Designing a minibinder against ribonuclease VapC

A phenylalanine at the end of a short helix is the landmark of this site on ribonuclease VapC from Actinomycetota. The rest of the surface is largely helical, with patches of alanine set among glutamates.

The target sequence was: MAQAPQGRREMSDAVPVFVIDSSVAYKWFSSREESRVSEALELLAGHAAGELLLAAPAHMPAEVVNGLRYSRIDAAAVHTAIEGLSEAEIVTVPLDTELLSSALDLALAYDLTMHDALFPALAVRLGCELVTADRAQARVSQCPVRLLA

The starting binder, a helical miniprotein of 89 residues, was: QESEELEELFLEALSEFEELDEKYDETGEVDASDFTDVFKRFISIISKMDDDEYNEVDVDLLFKVILKYLRRFRKARDDDDKKKKKKKK

Predicted starting complex, target first:
């Protein structure tokens, strides 16, 4: 036993994990005037292909749909985007007590809303990078942040 | 003239996606990676568009392409997994 069998852990289990916020997922279904849409779509493609894993707090889909509601596309298109969010199979994480408490601490420290603070709070919990187009979230220093703006 | 070339490339990628979609519906013999390859070509074309060119893209059509990609890739992956289980033992 000089060497443990590690092929499964070494090769197939080691995909990078990212937390995305609503602004990144919004780009997948956005109309014109959104920047960096192709880079956001590359994250979706990588996730769908199993090359990386995307996670988000459970309120993320509602925030995306709310943004689309105000984007002047018709309701049928918004329903199609809702189906797309479901089919993307993003790992959604429940808003439990620990996450809410962690988000509150970040919201107070960085003057964020609770809805915005939940994204870096999850990234801190998971020990991974946050991808966001929101410059306010990018000020959080407790996790690595990739600004997609 | 560059705008016309990108629009042509976009429509060609869309036609290719639709051909893969039809082949999958008819035969089930399209690899999941083939859908990913076509979808990445969409992404590459989009990345070359400026704001004016992107504003001419039919957003409703783009949403439908994204949705079909996710459904087809997932189904092809699931079919591959079932085949592996069937061969086991």
């Amino acid at each position: 036993m000089a060497q443990a069998p590690q092929g499964r852990r070494e090769m197939s289990d080691a995909v990078p994990v990212f937390v995305i916020d609503s602004s990144v997922a919004y780009k997948w279904f956005s109309s014109r005037e959104e920047s960096r849409v192709s880079e956001a779509l590359e994250l979706l493609a990588g996730h769908a292909a199993g090359e990386l894993l995307l996670a988000a707090p459970a309120h993320m889909p509602a925030e995306v749909v709310n943004g689309l509601r105000y984007s002047r596309i018709d309701a049928a298109a918004v329903h199609t985007a809702i189906e797309g969010l479901s089919e993307a199979e993003i790992v959604t994480v429940p808003l439990d007590t620990e996450l809410l408490s962690s988000a509150l601490d970040l919201a107070l420290a960085y003057d964020l809303t609770m809805h915005d603070a939940l994204f870096p709070a999850l990234a801190v919990r998971l020990g991974c990078e946050l991808v966001t187009a929101d410059r306010a979230q990018a000020r959080v220093s407790q996790c690595p942040v990739r600004l997609l703006a | 003239q560059e705008s016309e070339e990108l629009e042509e490339l976009f429509l060609e990628a869309l036609s290719e996606f639709e051909e893969l979609d039809e082949k999958y519906d008819e035969t089930g013999e399209v690899d999941a990676s083939d859908f990913t390859d076509v979808f990445k070509r969409f992404i590459s074309i989009i990345s070359k568009m400026d704001d004016d060119e992107y504003n001419e893209v039919d957003v409703d059509l783009l949403f439908k392409v994204i949705l079909k990609y996710l459904r087809r890739f997932r189904k092809a992956r699931d079919d591959d997994d079932k085949k592996k289980k069937k061969k086991k033992k």

The structures and outcomes here were all computed, and none comes from an experiment. Each step mutated the binder and compared the result with the current lead, the best design up to that point.

The run began with Leu70 to Tyr, and the variant was predicted to bind far less strongly than the starting design. Leu70, on the binder's fourth helix, had nestled among the target's Leu44, Gly84, Glu87 and Ala88. With tyrosine, the complex could not be modelled reliably. The likely reading is that this shallow hollow had no room for a rigid ring and its hydroxyl.

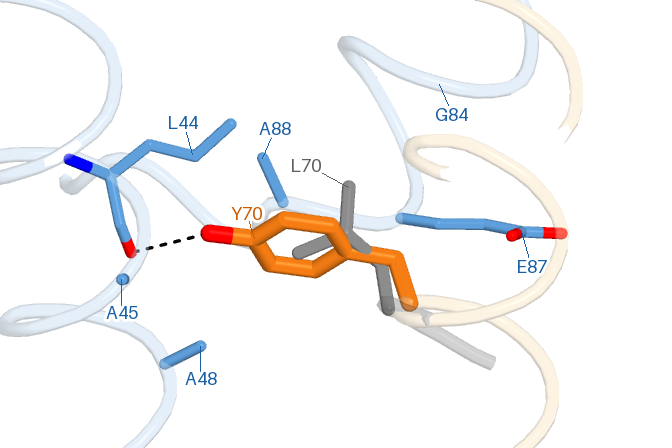
Leu70 to Tyr near the target's Leu44, Gly84, Glu87 and Ala88, with the old side chain in gray, the new one in orange and target residues in blue. Here and below, any dashes link polar atoms that lie close in one sampled model; the text counts only contacts that most of the models share.

The second step paired Phe73 to Trp with Arg77 to Glu, and the modelled complex was less favorable than the current lead's. Tryptophan kept the phenylalanine's contacts with the target's Ala48 and Ala49 and added a hydrogen bond to the Ala48 backbone. The binder's Arg77 had only grazed the target's Ala48 and Glu89, and glutamate found no lasting partner. An acid near Glu89 may have been costly, but the two mutations could not be separated.

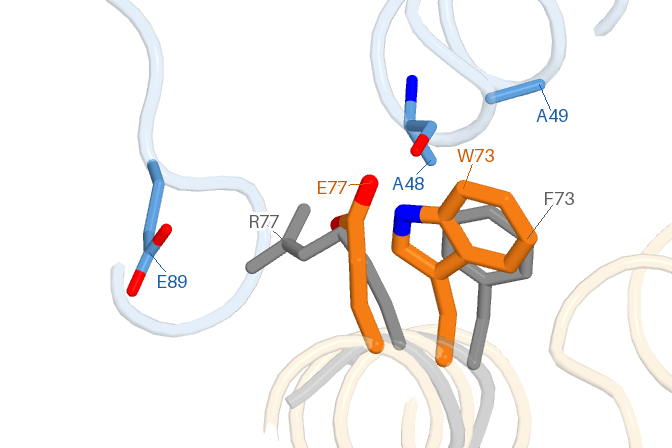
Phe73 to Trp and Arg77 to Glu, with the target's Ala48, Ala49 and Glu89.

With Asn55 to Phe and Arg74 to Glu together, predicted binding worsened sharply. Asn55, on the third helix, had rested against the target's Arg32, while Arg74 had formed salt bridges with the target's Glu87 and Glu89. The variant had no dependable placement. Reversing the charge opposite those glutamates is the obvious suspect, although the phenylalanine may have contributed.

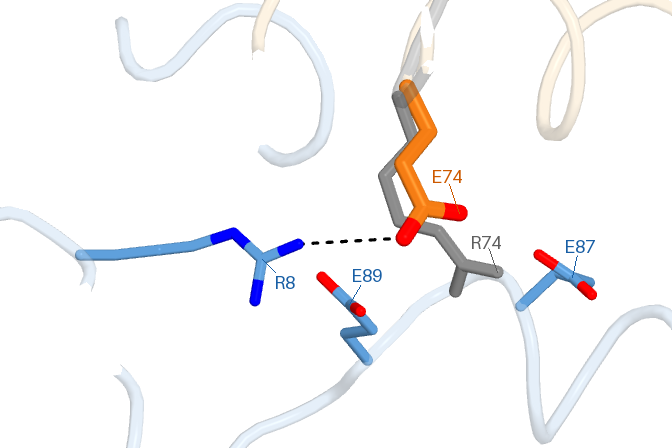
Arg74 to Glu, with the target's Arg8, Glu87 and Glu89.

The Leu67 to Ala variant was predicted to bind much more weakly than the current lead. Leucine had lain against the target's Glu83 and Glu87, whereas alanine only brushed Thr80 and Gly84. Glutamates have nonpolar stems that a leucine can cover, and a methyl group was probably too short to do so. The binder's Asp60 also moved away from the target's Asp74, without rescuing the design.

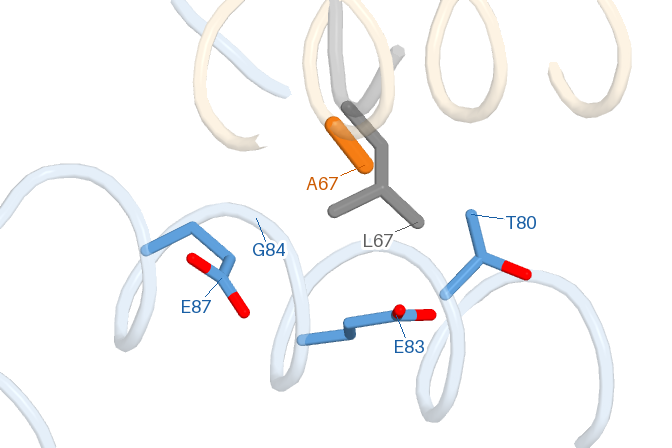
Leu67 to Ala, with the target's Thr80, Glu83, Gly84 and Glu87.

Arg77 to Gln, made alone, gave a less favorable modelled complex. The arginine's light touch on the target's Ala48 and Glu89 gave way to no consistent contact. Since even a neutral replacement lost ground, the positive charge probably helped near this acidic edge, which could also account for the second step.

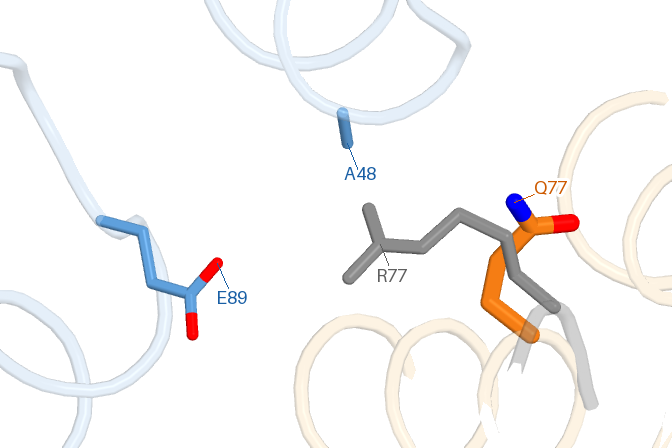
Arg77 to Gln, with the target's Ala48 and Glu89.

Predicted binding worsened with Asp60 to Glu. The aspartate, early in the fourth helix, had sat near the like charge of the target's Asp74, and the glutamate made no stable contact. Elsewhere, the binder's Lys40 lost its salt bridge to the target's Glu51, and Leu70 lost touch with the target's Gly84. The longer side chain may have shifted the binder's seating, at a cost that outweighed any relief from repulsion.

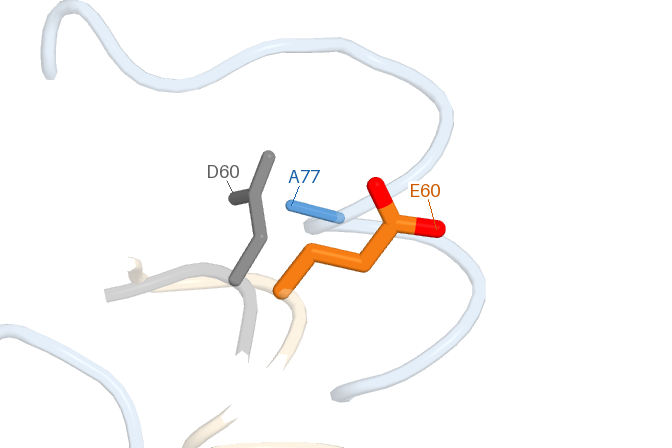
Asp60 to Glu, with the target's Ala77.

The Phe63 to Gln variant was predicted to bind more strongly and became the current lead. The ring had touched the target's Phe29, Ile73, Ala77 and Ala81. Glutamine stayed against Phe29 and Ala77, reached Thr80, and hydrogen bonded to the backbones of Phe29 and Ala77. Nearby, the binder's Val57 gained a backbone hydrogen bond to the target's Ser31, and Leu62 settled against the target's Ser30. This apparently greasy spot thus offered polar backbone groups, which an amide can satisfy and a phenyl ring cannot.

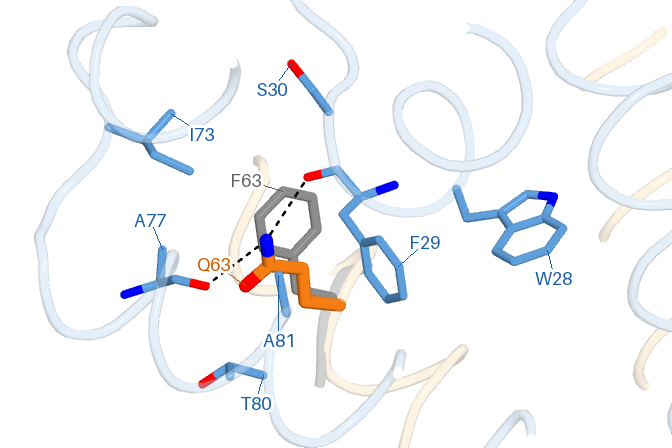
Phe63 to Gln, with the target's Phe29, Ser30, Ile73, Ala77, Thr80 and Ala81.

Combining Leu62 to Phe with Leu70 to Phe made the modelled complex far less favorable. The leucines had met the target's Ser30 and the hollow by Gly84, respectively, and with the rings in place no trustworthy arrangement emerged. This echoed the tyrosine at position 70 and suggested a problem of bulk, though position 62 could share the blame.

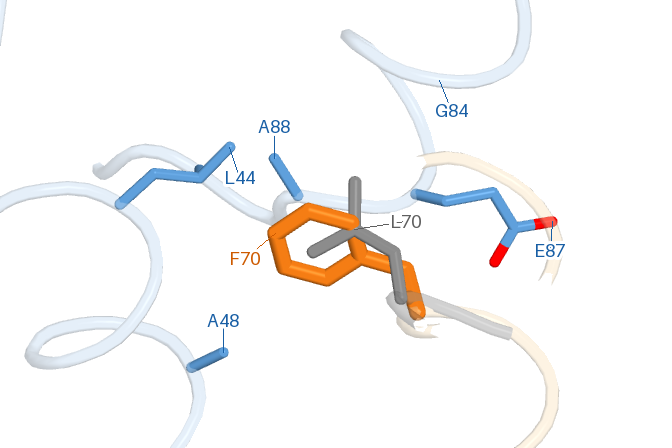
Leu70 to Phe, with the target's Leu44, Ala48, Gly84, Glu87 and Ala88.

Predicted binding improved with Ile66 to Val, which was carried forward. Isoleucine, midway along the fourth helix, had pressed against the target's Phe29, while valine only skimmed Trp28, Phe29, Leu41 and Leu44. The contacts alone do not explain the gain. Perhaps removing a carbon let the helix sit more comfortably over this hydrophobic cluster.

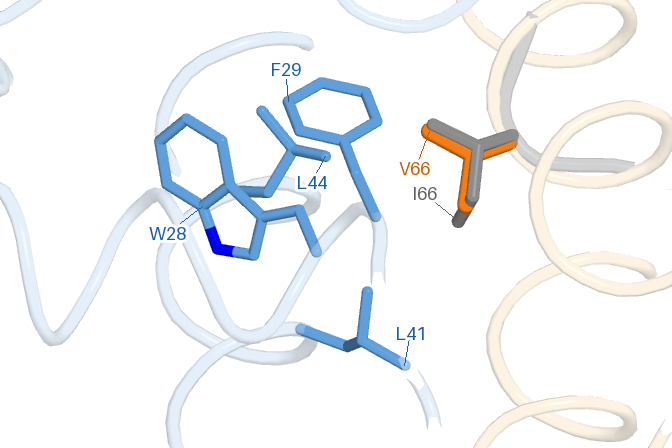
Ile66 to Val, with the target's Trp28, Phe29, Leu41 and Leu44.

The Ser47 to Ala variant was expected to bind about as strongly as the current lead and was not kept. Either side chain, on the second helix, made only glancing contact with the target's Ser38, so the hydroxyl seemed to contribute little.

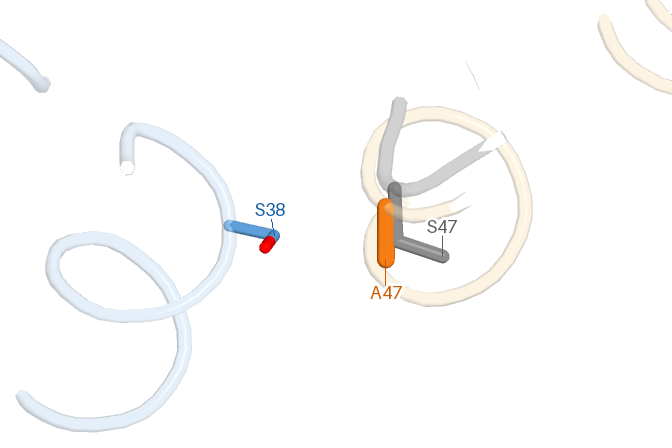
Ser47 to Ala, with the target's Ser38.

Ile43 to Leu left the modelled complex much less favorable. Isoleucine, also on the second helix, had fitted against the target's Ser38, Leu41 and Glu42. Leucine kept Leu41 and Glu42 but lost Ser38, and the binder's Leu62 came away from the target's Phe29. These isomers differ in where they branch, so shape probably mattered here beyond hydrophobicity.

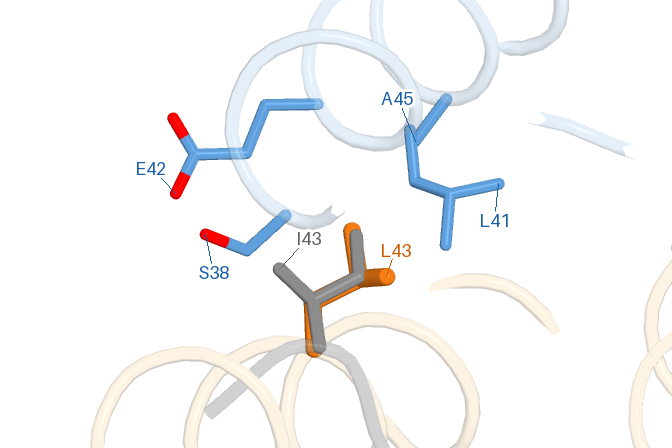
Ile43 to Leu, with the target's Ser38, Leu41, Glu42 and Ala45.

With Leu67 to Ile, predicted binding held, and the current lead stayed. The side chain's contacts moved from the target's Glu83 and Glu87 to Thr80 and Gly84, while the binder's Leu62 and Leu70 lost Phe29 and Gly84, respectively. Set beside the alanine result, this suggested that position 67 needed aliphatic bulk but was flexible about its shape.

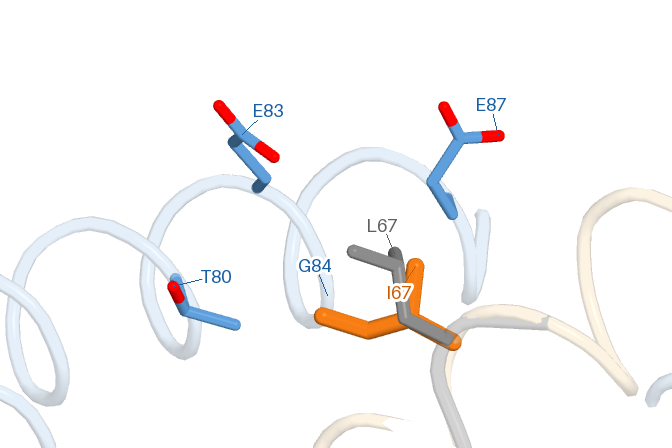
Leu67 to Ile, with the target's Thr80, Glu83, Gly84 and Glu87.

The Leu62 to Met variant was predicted to bind about as well as the current lead and was set aside. Leucine had lain against the target's Phe29 and Ser30, whereas methionine merely grazed Leu41. The binder's Val59 traded the target's Ile73 for Ser31, and Gln63 lost its contact with Thr80 and its hydrogen bond to the target's Ala77. Why these losses cost so little is unclear.

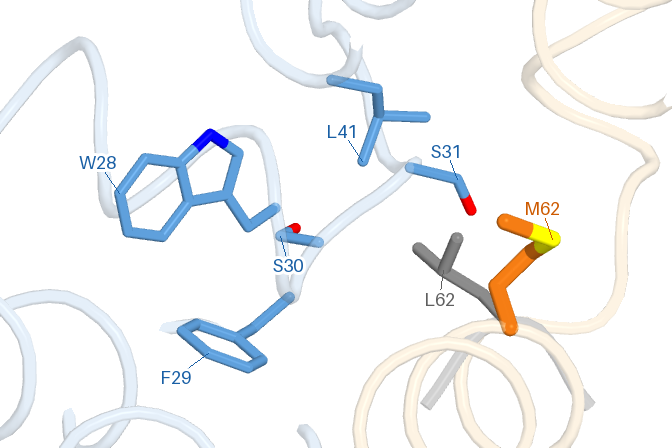
Leu62 to Met, with the target's Phe29, Ser30, Ser31 and Leu41.

Asn55 to His gave a modelled complex about as favorable as before and was not adopted. By now the asparagine was hydrogen bonded to the backbone of the target's Glu33. Histidine leaned on Glu33 and bonded to the Glu34 backbone instead, apparently an even exchange along this loop.

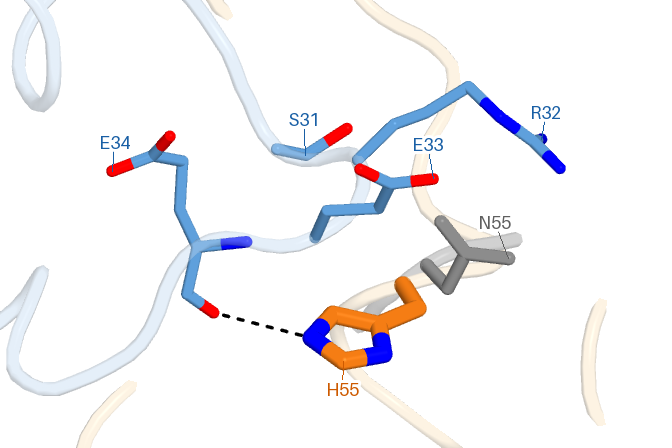
Asn55 to His, with the target's Ser31, Arg32, Glu33 and Glu34.

Predicted binding improved when Ser47 to Ala was combined with Phe73 to Asn, and both entered the current lead. Ala47 still only brushed the target's Ser38, and since it had been neutral alone, the gain probably came from Asn73. The asparagine gave up the ring's contact with the target's Ala49 but stayed against Ala48 and hydrogen bonded to its backbone. The binder's Arg77 lost a salt bridge it had acquired with the target's Glu89. Tryptophan had also bonded to Ala48, but its bulk or the accompanying Glu77 may have masked any benefit.

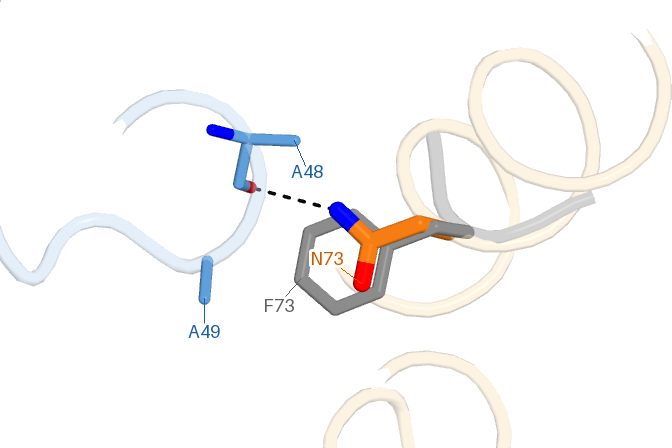
Phe73 to Asn, with the target's Ala48 and Ala49.

The Leu62 to His variant was predicted to bind less strongly than the current lead. Leucine had spanned the target's Phe29, Ser30 and Ser31. Histidine kept Phe29 and hydrogen bonded to the Trp28 backbone but left the serines, while the binder's Ile46 gained contact with the target's Val37. Given that methionine had been tolerated, a pliable nonpolar chain seemed to suit this spot better than a polar ring.

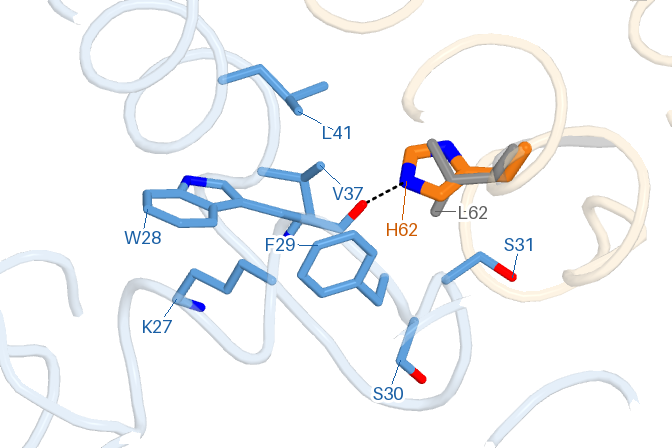
Leu62 to His, with the target's Trp28, Phe29, Ser30 and Ser31.

With Arg74 to Lys, the modelled complex was about as favorable as the current lead's, and arginine was retained. Lysine preserved the salt bridges to the target's Glu87 and Glu89 and still lay along Glu89, suggesting that positive charge mattered more than the group carrying it.

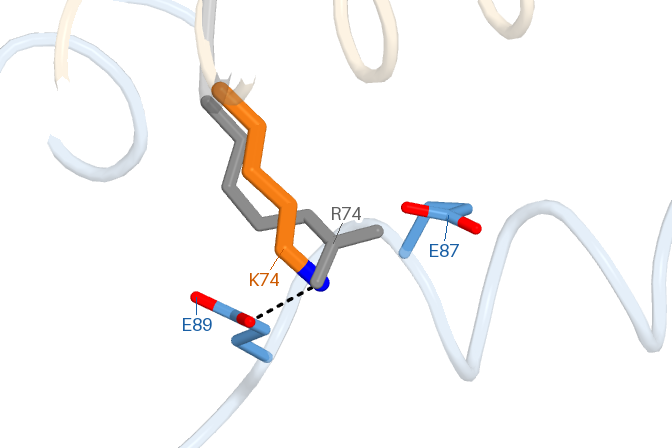
Arg74 to Lys, with the target's Glu87 and Glu89.

Predicted binding worsened with Thr36 to Arg. The threonine, on the second helix, had scarcely reached the target's Ala49. Arginine formed a salt bridge with the target's Glu51, but the binder's Lys40 lost that partner and turned to the target's Glu42. The binder's Ile46 also met the target's Val37, and Tyr69 bonded to the backbone of the target's Ala45. Competition for Glu51 is a possible cause, though the contacts do not clearly account for the decline.

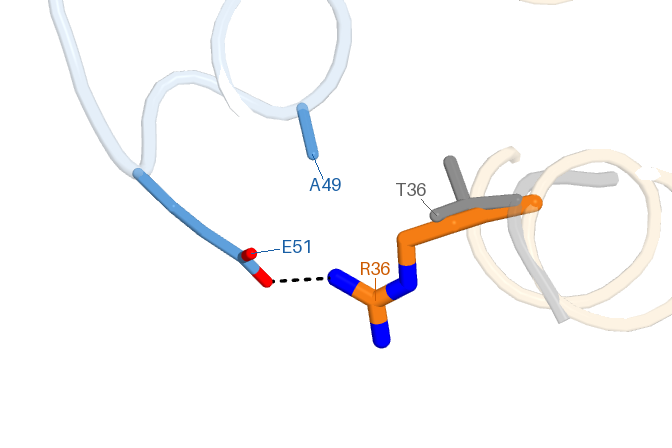
Thr36 to Arg, with the target's Ala49 and Glu51.

The best design carried Ser47 to Ala, Phe63 to Gln, Ile66 to Val and Phe73 to Asn. It was predicted to bind far better than the starting design, through a confidently modelled interface.

Its sequence was: QESEELEELFLEALSEFEELDEKYDETGEVDASDFTDVFKRFISIIAKMDDDEYNEVDVDLLQKVVLKYLRRNRKARDDDDKKKKKKKK

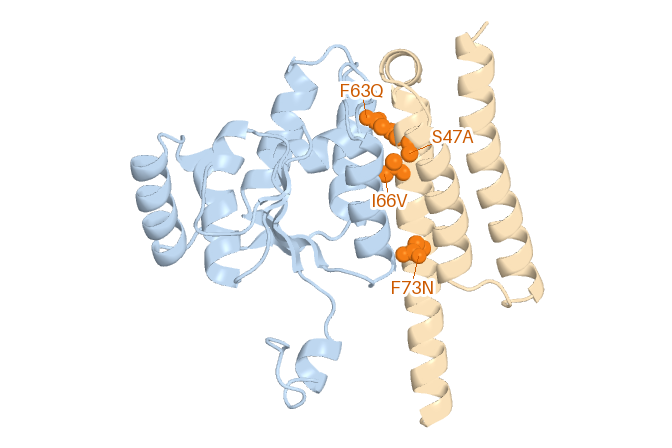
The whole final complex, with the target in pale blue, the binder in pale orange and the side chains that differ from the start as orange spheres.

For this target, the predictions favor a binder whose fourth helix carries most of the interface with closely fitted aliphatic side chains: leucine at 70, leucine or isoleucine at 67, leucine or methionine at 62, and a compact valine at 66. The second helix supports it with isoleucine at 43. Amides are favored where the target's backbone is within reach, with glutamine at 63 for Phe29 and Ala77 and probably asparagine at 73 for Ala48. The acidic rim appears to want positive partners: Arg71 for Glu83 and Glu87, arginine or lysine at 74 for Glu87 and Glu89, Arg77 nearby, and Lys40 for Glu51.

The predictions argue against rings at binder positions 70 and 62, alanine at 67, leucine at 43, a longer acid at 60, arginine at 36, and giving up the positive charge at 74 or 77. A new hydrogen bond or salt bridge did not by itself ensure better predicted binding, so each should be weighed against what it displaces.